# Side-chain replacements in a nanobody against a thioredoxin domain-containing protein

The target, a thioredoxin domain-containing protein: MRKIVICGAKWCTPCKHVLNTLRVQVEQERPGTTEYIDLQEEPQAIDKYKVYKIPMVILEEDGKPLRSYVGTYPNHLEIVKWLKGELNDRDL

The starting nanobody, numbered sequentially along its chain: QVQLQESGGGLVQAGGSLRLSCAASGSIVSGSLVTWYRQAPGKQREWVATMLSGGETFYASSVEGRFTLSRDNAKNTVYLQMNSLKPEDTAVYYCNLYDGRADYWGQGTQVTVSS

Co-folded model of the target and the binder:
Amino acid sequence: MRKIVICGAKWCTPCKHVLNTLRVQVEQERPGTTEYIDLQEEPQAIDKYKVYKIPMVILEEDGKPLRSYVGTYPNHLEIVKWLKGELNDRDL
Amino acid sequence: QVQLQESGGGLVQAGGSLRLSCAASGSIVSGSLVTWYRQAPGKQREWVATMLSGGETFYASSVEGRFTLSRDNAKNTVYLQMNSLKPEDTAVYYCNLYDGRADYWGQGTQVTVSS
């Protein structure tokens, strides 16, 4: 099962941009395929996803992190194709 | 090759303070995830505090308010200031650096807090 995980914090303005743009667009096409983690509330996720910069977007399959992105992200159409199994993570 | 050197451990009475250092070579701390862990004898390694590449800091609830991370980019060093130390803070403290590809560990520095 493929999903994306977004790690951020409440004070993080670029995180709000990702949540209001990329997350919204992906959820419109594939509802229930995104997860947001607030690192101030769940700091254990830092170690799990090796979060060195926020916002971080992680491609996850069957609970395993495959790839992560900071600063520059795949567009929502590419993510939706990946969520459908029509792309490999290497193609993003 | 990335190398980490922890220092600043020692013996201190309860209520005292210590400052630990994690000095890195071969990688830049401001581009990396720097984490302090601690391990007491016979216990699992415990997450203590993390500094993200942008300087953002996160702490375990057991140390929040008493421990503070800081960074000196010119010295490529991360510091853990430990105040109001308690006997339960006694452990070997390890610095970990994650550079986006691999984890690197220091040798650890012993902190002993006597009552």

None of these binders has been made or tested, so every structure and outcome is computed rather than measured.

## 1. Leu52Lys

Consider Leu52Lys in CDR2. Relative to the starting design, our first baseline, predicted affinity is sharply lowered. The binder's Leu52 packs against target Tyr52 and Ile54, whereas the mutant has no reliable bound pose. Lysine probably brings a charge into a nonpolar contact that cannot compensate for it.

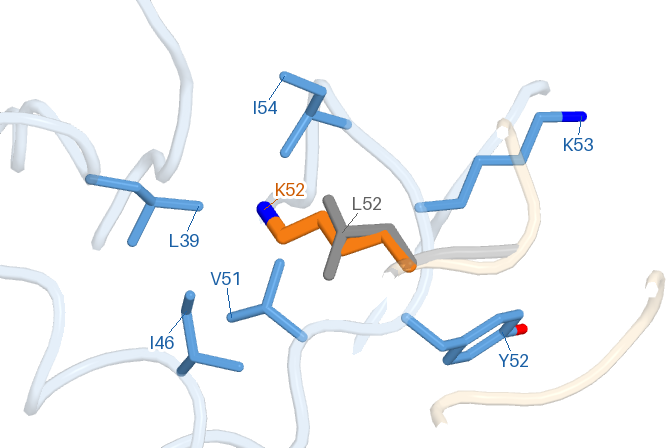
Leu52Lys overlaid on the baseline pose near target Val51, Tyr52 and Ile54, with the old side chain gray, the new one orange and target residues blue. Dashes in these pictures mark polar contacts in a single prediction; some don't hold up in repeat predictions, and the text doesn't count them.

## 2. Glu56Tyr

Glu56Tyr in CDR2 likely gives a much poorer binder than the baseline. Glu56 lies against target Trp11. An aromatic ring might seem a natural partner for tryptophan, but this mutant cannot be docked with confidence. The ring may be too bulky, or the acidic group may matter.

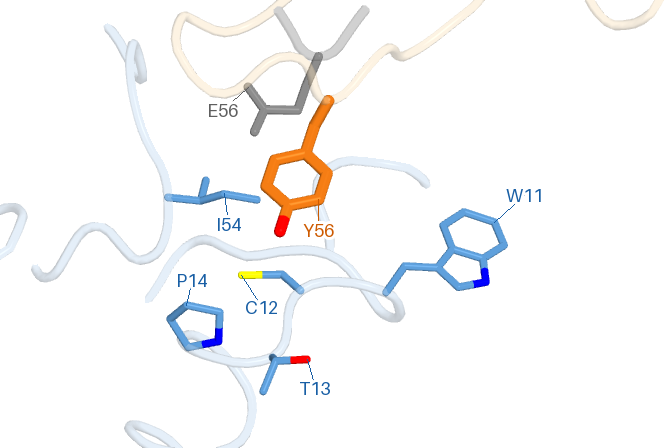
Glu56Tyr beside target Trp11, Cys12, Thr13 and Pro14.

## 3. Ser53Gly and Tyr98His

The mutant combining Ser53Gly in CDR2 with Tyr98His in CDR3, modelled with the target, is seemingly a weaker binder. Ser53 hydrogen-bonds to the backbone of target Tyr52, and Tyr98 rests against target Lys50. The mutant's placement is uncertain. Glycine may loosen the loop and histidine offers less packing surface, but we cannot separate their effects.

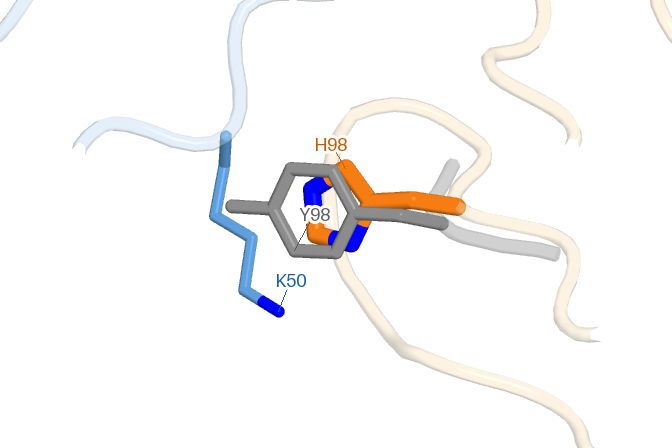
Tyr98His overlaid on the baseline pose beside target Lys50.

## 4. Leu33Trp

Consider Leu33Trp in CDR1. Predicted affinity falls far below the baseline. Leu33 nestles among target Ile46, Lys50, Val51 and Tyr52, and no convincing complex emerges with tryptophan. Both side chains are hydrophobic, so the likely difficulty is the size of the indole ring.

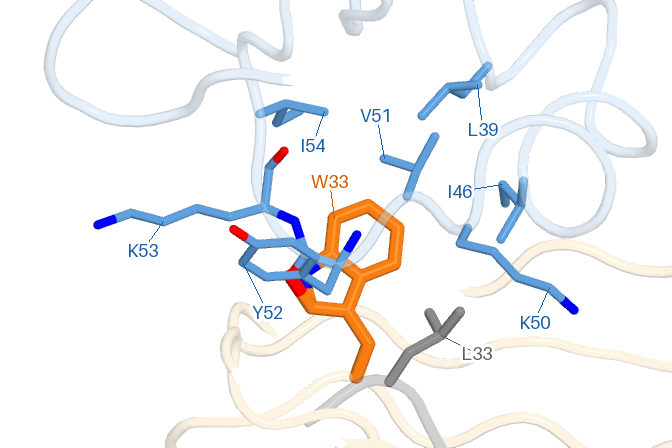
Leu33Trp among target Ile46, Lys50, Val51 and Tyr52.

## 5. Gly54Met and Phe58Leu

Gly54Met with Phe58Leu, both in CDR2, likely gives a much better binder than the baseline. Gly54 has no persistent target contact, and methionine only grazes target Tyr52. Leu58 retains the phenylalanine's packing against target Leu39, Gln40 and Ile46 and also reaches Trp11.

Elsewhere, the binder's Trp47 gains contact with target Gln40 and Ile46, and its Tyr59 backbone hydrogen-bonds to Gln40, while its Tyr37 loses a hydrogen bond to target Asp47. The smaller leucine may let the surfaces settle together, although neither replacement is tested alone. Both enter the baseline.

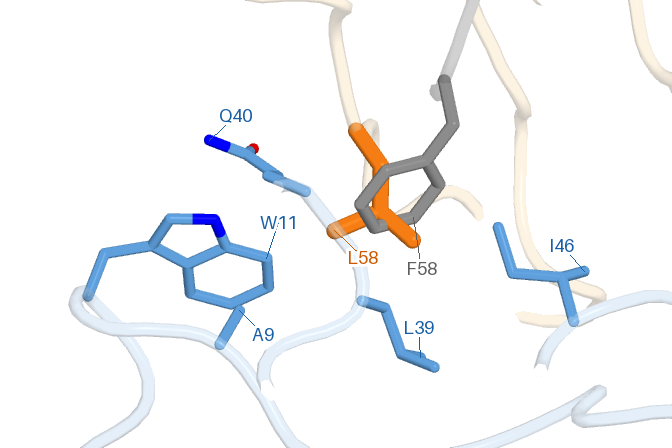
Phe58Leu among target Trp11, Leu39, Gln40 and Ile46.

## 6. Asp103Tyr

The Asp103Tyr mutant, altered in CDR3, is seemingly a stronger binder in the modelled complex. Asp103 forms a salt bridge with target Lys50 but also sits near the like charge of target Asp47. Neutral tyrosine hydrogen-bonds to both, which plausibly removes repulsion while preserving a polar link.

The binder's Leu52 now meets target Val51, and Met54 gains packing and a backbone hydrogen bond with target Tyr52. Binder Leu33 and Trp47 lose touch with target Val51 and Ile46, respectively. Tyr103 is carried forward.

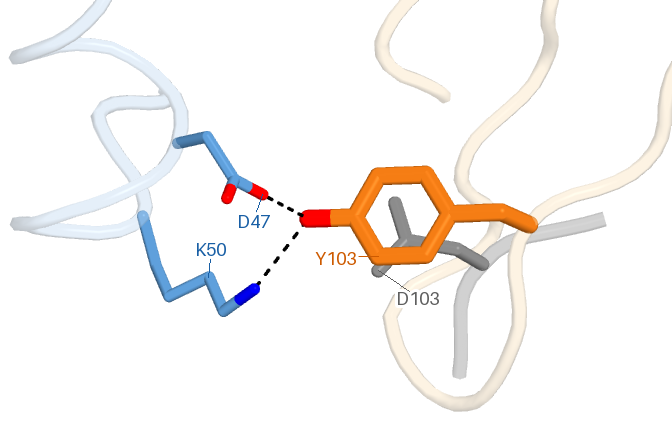
Asp103Tyr beside target Asp47 and Lys50.

## 7. Leu33Pro

Consider Leu33Pro. Relative to the baseline, predicted affinity is essentially unchanged. Leucine now packs against target Ile46, whereas proline leans on target Tyr52. The binder's Trp47 regains target Ile46 and its Thr57 backbone hydrogen-bonds to target Trp11, but Met54 loses its hold on target Tyr52. These changes may roughly cancel, and the baseline keeps leucine.

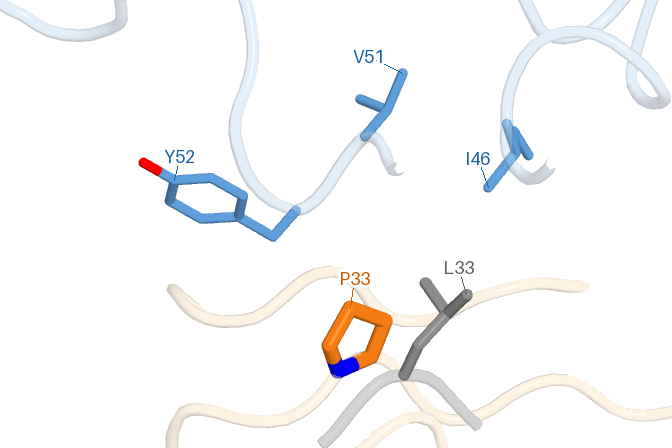
Leu33Pro near target Ile46, Val51 and Tyr52.

## 8. Tyr103Pro

Tyr103Pro likely gives a poorer binder than the baseline. Tyrosine's hydrogen bonds to target Asp47 and Lys50 disappear, and proline makes no lasting contact. Both residues are neutral, which suggests that tyrosine offers reach and hydrogen bonding beyond simply removing a charge.

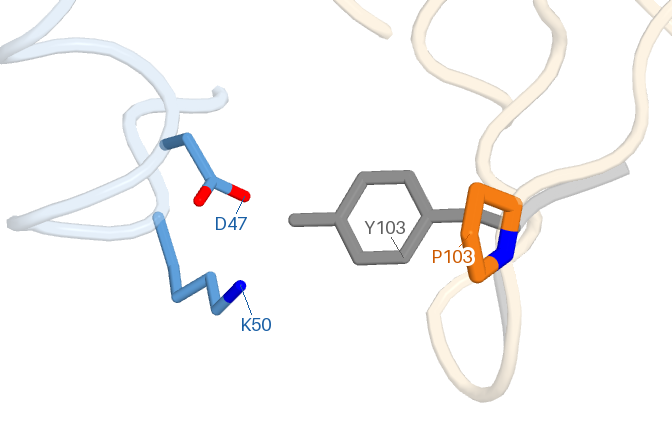
Tyr103Pro near target Asp47 and Lys50.

## 9. Thr57Ser and Leu58Val

The CDR2 mutant carrying Thr57Ser and Leu58Val is seemingly a much weaker binder when modelled. Thr57 only brushes target Trp11 and Gln40, while Leu58 packs against these and against Leu39 and Ile46. With both side chains shortened, no dependable pose is found. Valine may fail to span the patch, but serine could also contribute.

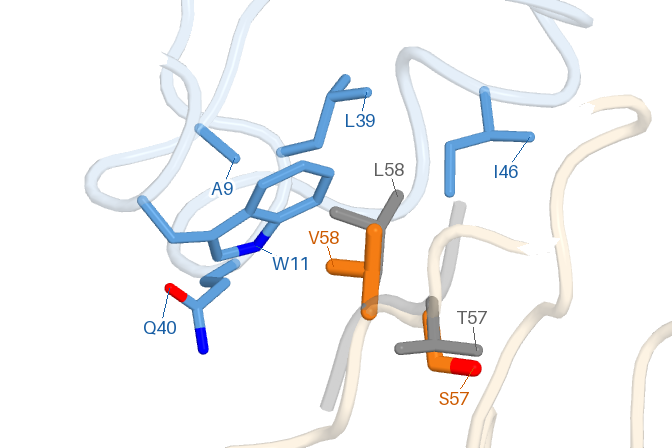
Leu58Val and Thr57Ser near target Trp11, Leu39, Gln40 and Ile46.

## 10. Leu58Asn

Consider Leu58Asn. Predicted affinity drops steeply from the baseline, and the binding arrangement becomes uncertain. Asparagine resembles leucine in shape, but it would put a polar amide against target Trp11, Leu39 and Ile46. We can infer that this position needs hydrophobic character as well as suitable size.

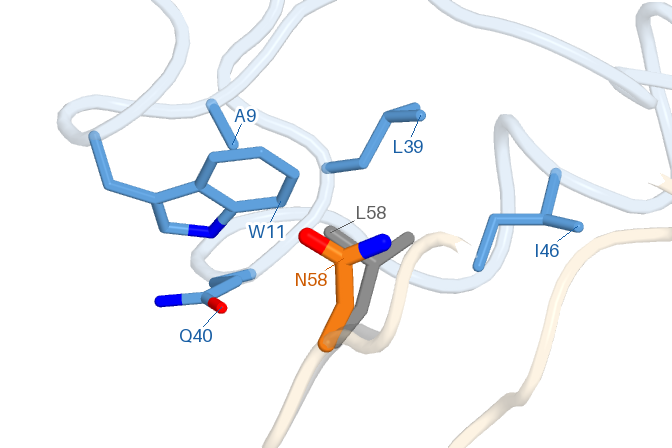
Leu58Asn overlaid on the baseline pose among target Trp11, Leu39, Gln40 and Ile46.

## 11. Ser53Trp

Ser53Trp likely gives a poorer binder than the baseline. Serine by now makes only slight contact with target Tyr52, and tryptophan packs against that residue. However, the binder's Met54 loses its own packing there, and Leu33 loses target Ile46. The added contact apparently comes at the expense of nearby ones.

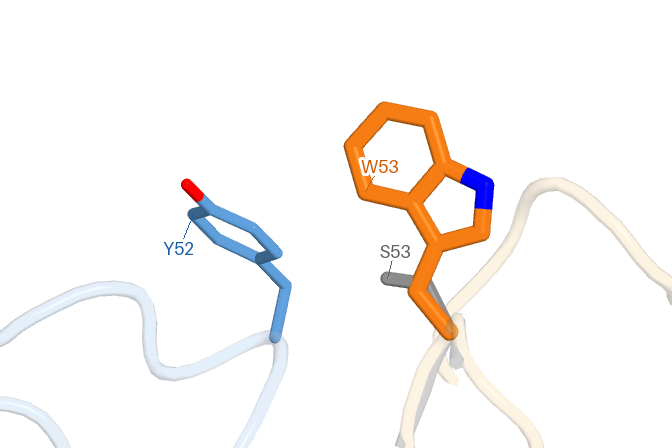
Ser53Trp beside target Tyr52.

## 12. Leu52Ile

The Leu52Ile mutant is seemingly a far weaker binder in the model. The binder's Leu52 lies along target Val51, Tyr52 and Lys53, but its isomer yields no trustworthy pose. Isoleucine branches closer to the backbone, so the result suggests that shape matters here even when size and hydrophobicity are preserved.

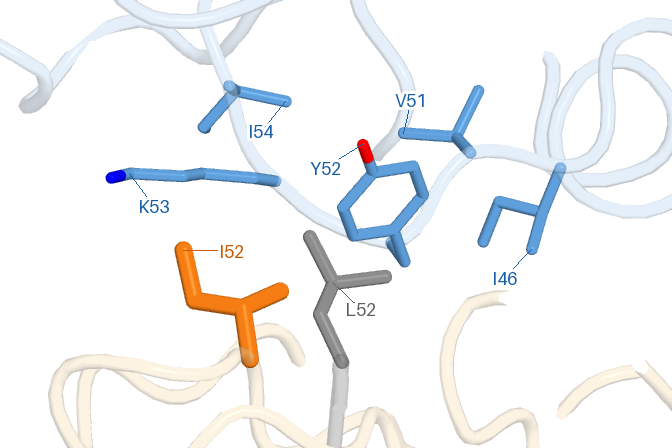
Leu52Ile near target Val51, Tyr52, Lys53 and Ile54.

## 13. Thr57Trp

Consider Thr57Trp. Relative to the baseline, predicted affinity is greatly lowered. Threonine and tryptophan both merely skim target Trp11 and Gln40, so the contacts do not explain the loss.

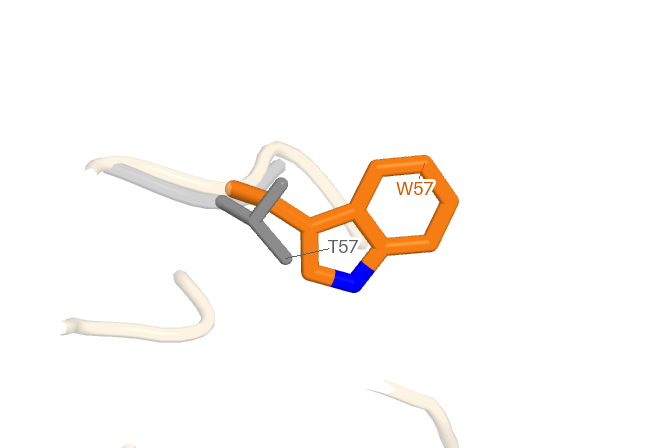
Thr57Trp, with no target residue close enough to be drawn.

## 14. Leu33Glu

Leu33Glu likely gives a far poorer binder than the baseline. Leucine's partner is target Ile46, and with glutamate the complex is no longer well defined. Although target Lys50 is nearby, the cost of placing a carboxylate in largely nonpolar surroundings probably outweighs any attraction.

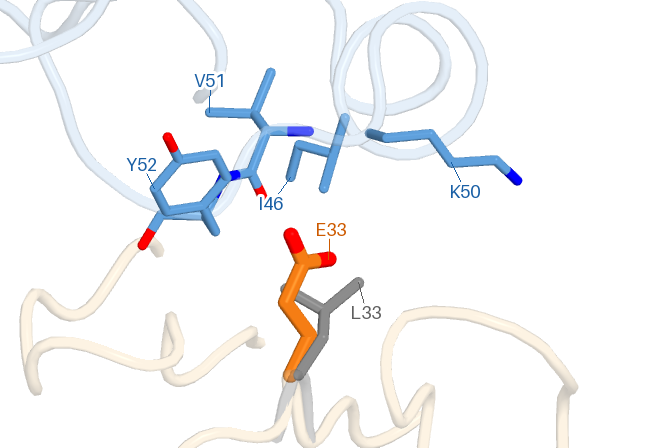
Leu33Glu overlaid on the baseline pose near target Ile46, Lys50, Val51 and Tyr52.

## 15. Leu52Phe

The Leu52Phe mutant, modelled with the target, is seemingly a much weaker binder. Leucine's fit along target Val51, Tyr52 and Lys53 gives way to an unreliable pose. Lysine, isoleucine and phenylalanine have all fared badly here, suggesting a nonpolar site closely matched to leucine's shape.

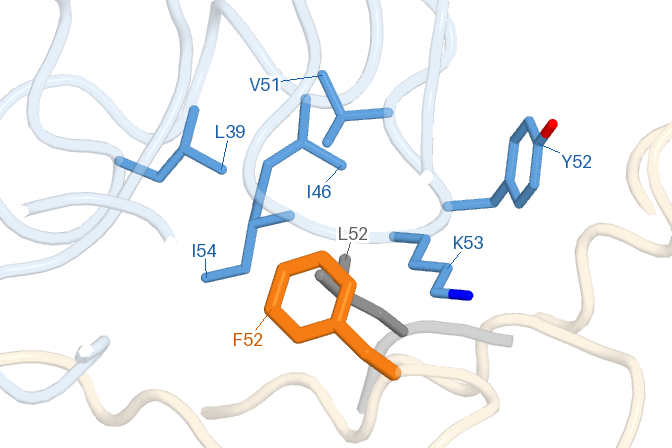
Leu52Phe near target Val51, Tyr52, Lys53 and Ile54.

## 16. Leu52Ile and Tyr59Ser

Consider Leu52Ile together with Tyr59Ser, also in CDR2. Predicted affinity is far below the baseline, with no clear docking position. In the baseline, Leu52 packs along target Val51 to Lys53, and Tyr59 bonds to target Gln40 through its backbone, which serine could also do. Leu52Ile alone causes a large predicted loss, so we learn only that serine does not rescue it.

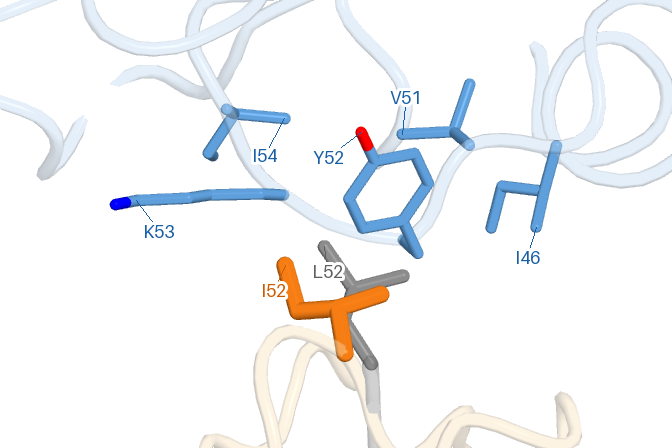
Leu52Ile in the double mutant, near target Val51, Tyr52, Lys53 and Ile54.

## 17. Leu33Val

Leu33Val likely gives a better binder than the baseline. Valine trades leucine's contact with target Ile46 for one with target Tyr52. The binder's Met54 loses its packing and backbone hydrogen bond to that tyrosine, and Glu56 loses contact with target Lys53. A compact nonpolar side chain seems to suit this position, although the contacts do not explain the net gain. Val33 is kept.

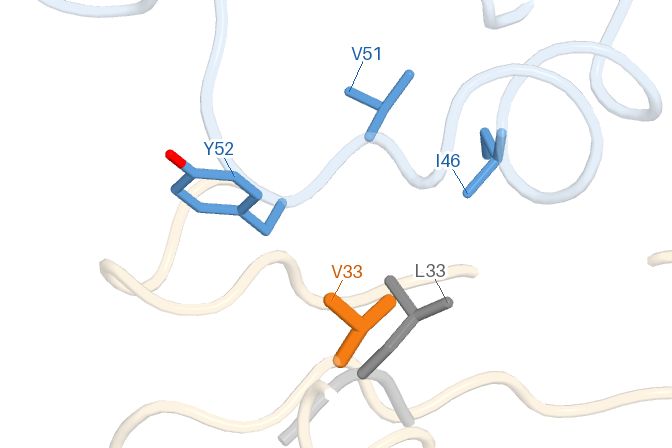
Leu33Val near target Ile46, Val51 and Tyr52.

## What the target wants from a binder

The best design carries Leu33Val, Gly54Met, Phe58Leu and Asp103Tyr. It has a confidently modelled interface and is predicted to bind far better than the starting nanobody.

Its sequence: QVQLQESGGGLVQAGGSLRLSCAASGSIVSGSVVTWYRQAPGKQREWVATMLSMGETLYASSVEGRFTLSRDNAKNTVYLQMNSLKPEDTAVYYCNLYDGRAYYWGQGTQVTVSS

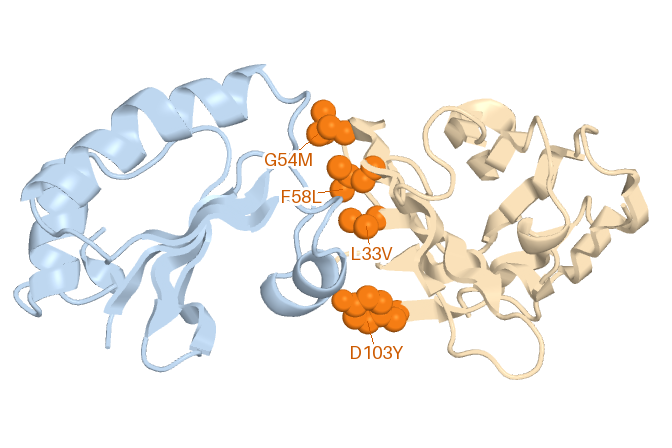
The final complex, with the target pale blue, the binder pale orange and the side chains that differ from the start as orange spheres.

CDR2 carries much of the interface, and the predictions favor leucine at both binder positions 52 and 58. Leu52 follows the target loop from Val51 to Ile54, while Leu58 covers target Trp11, Leu39, Gln40 and Ile46. They also favor keeping the binder's Ser53, which hydrogen-bonds to the backbone of target Tyr52, and Glu56, against target Trp11. Met54 finally rests on target Lys53, but its separate contribution is unknown.

Outside CDR2, the predictions favor a compact nonpolar residue at binder position 33, preferably valine, against target Tyr52. At position 103 they favor tyrosine, a neutral hydrogen-bonding partner for both target Asp47 and Lys50. The binder's Trp47, Thr50, Tyr59, Glu64 and Tyr98 supply supporting contacts.

The predictions argue against charge at binder positions 33 and 52, even a change of branching at 52, a polar amide at 58 and proline at 103. They also disfavor adding bulky aromatic side chains at 33, 52, 53, 56 or 57.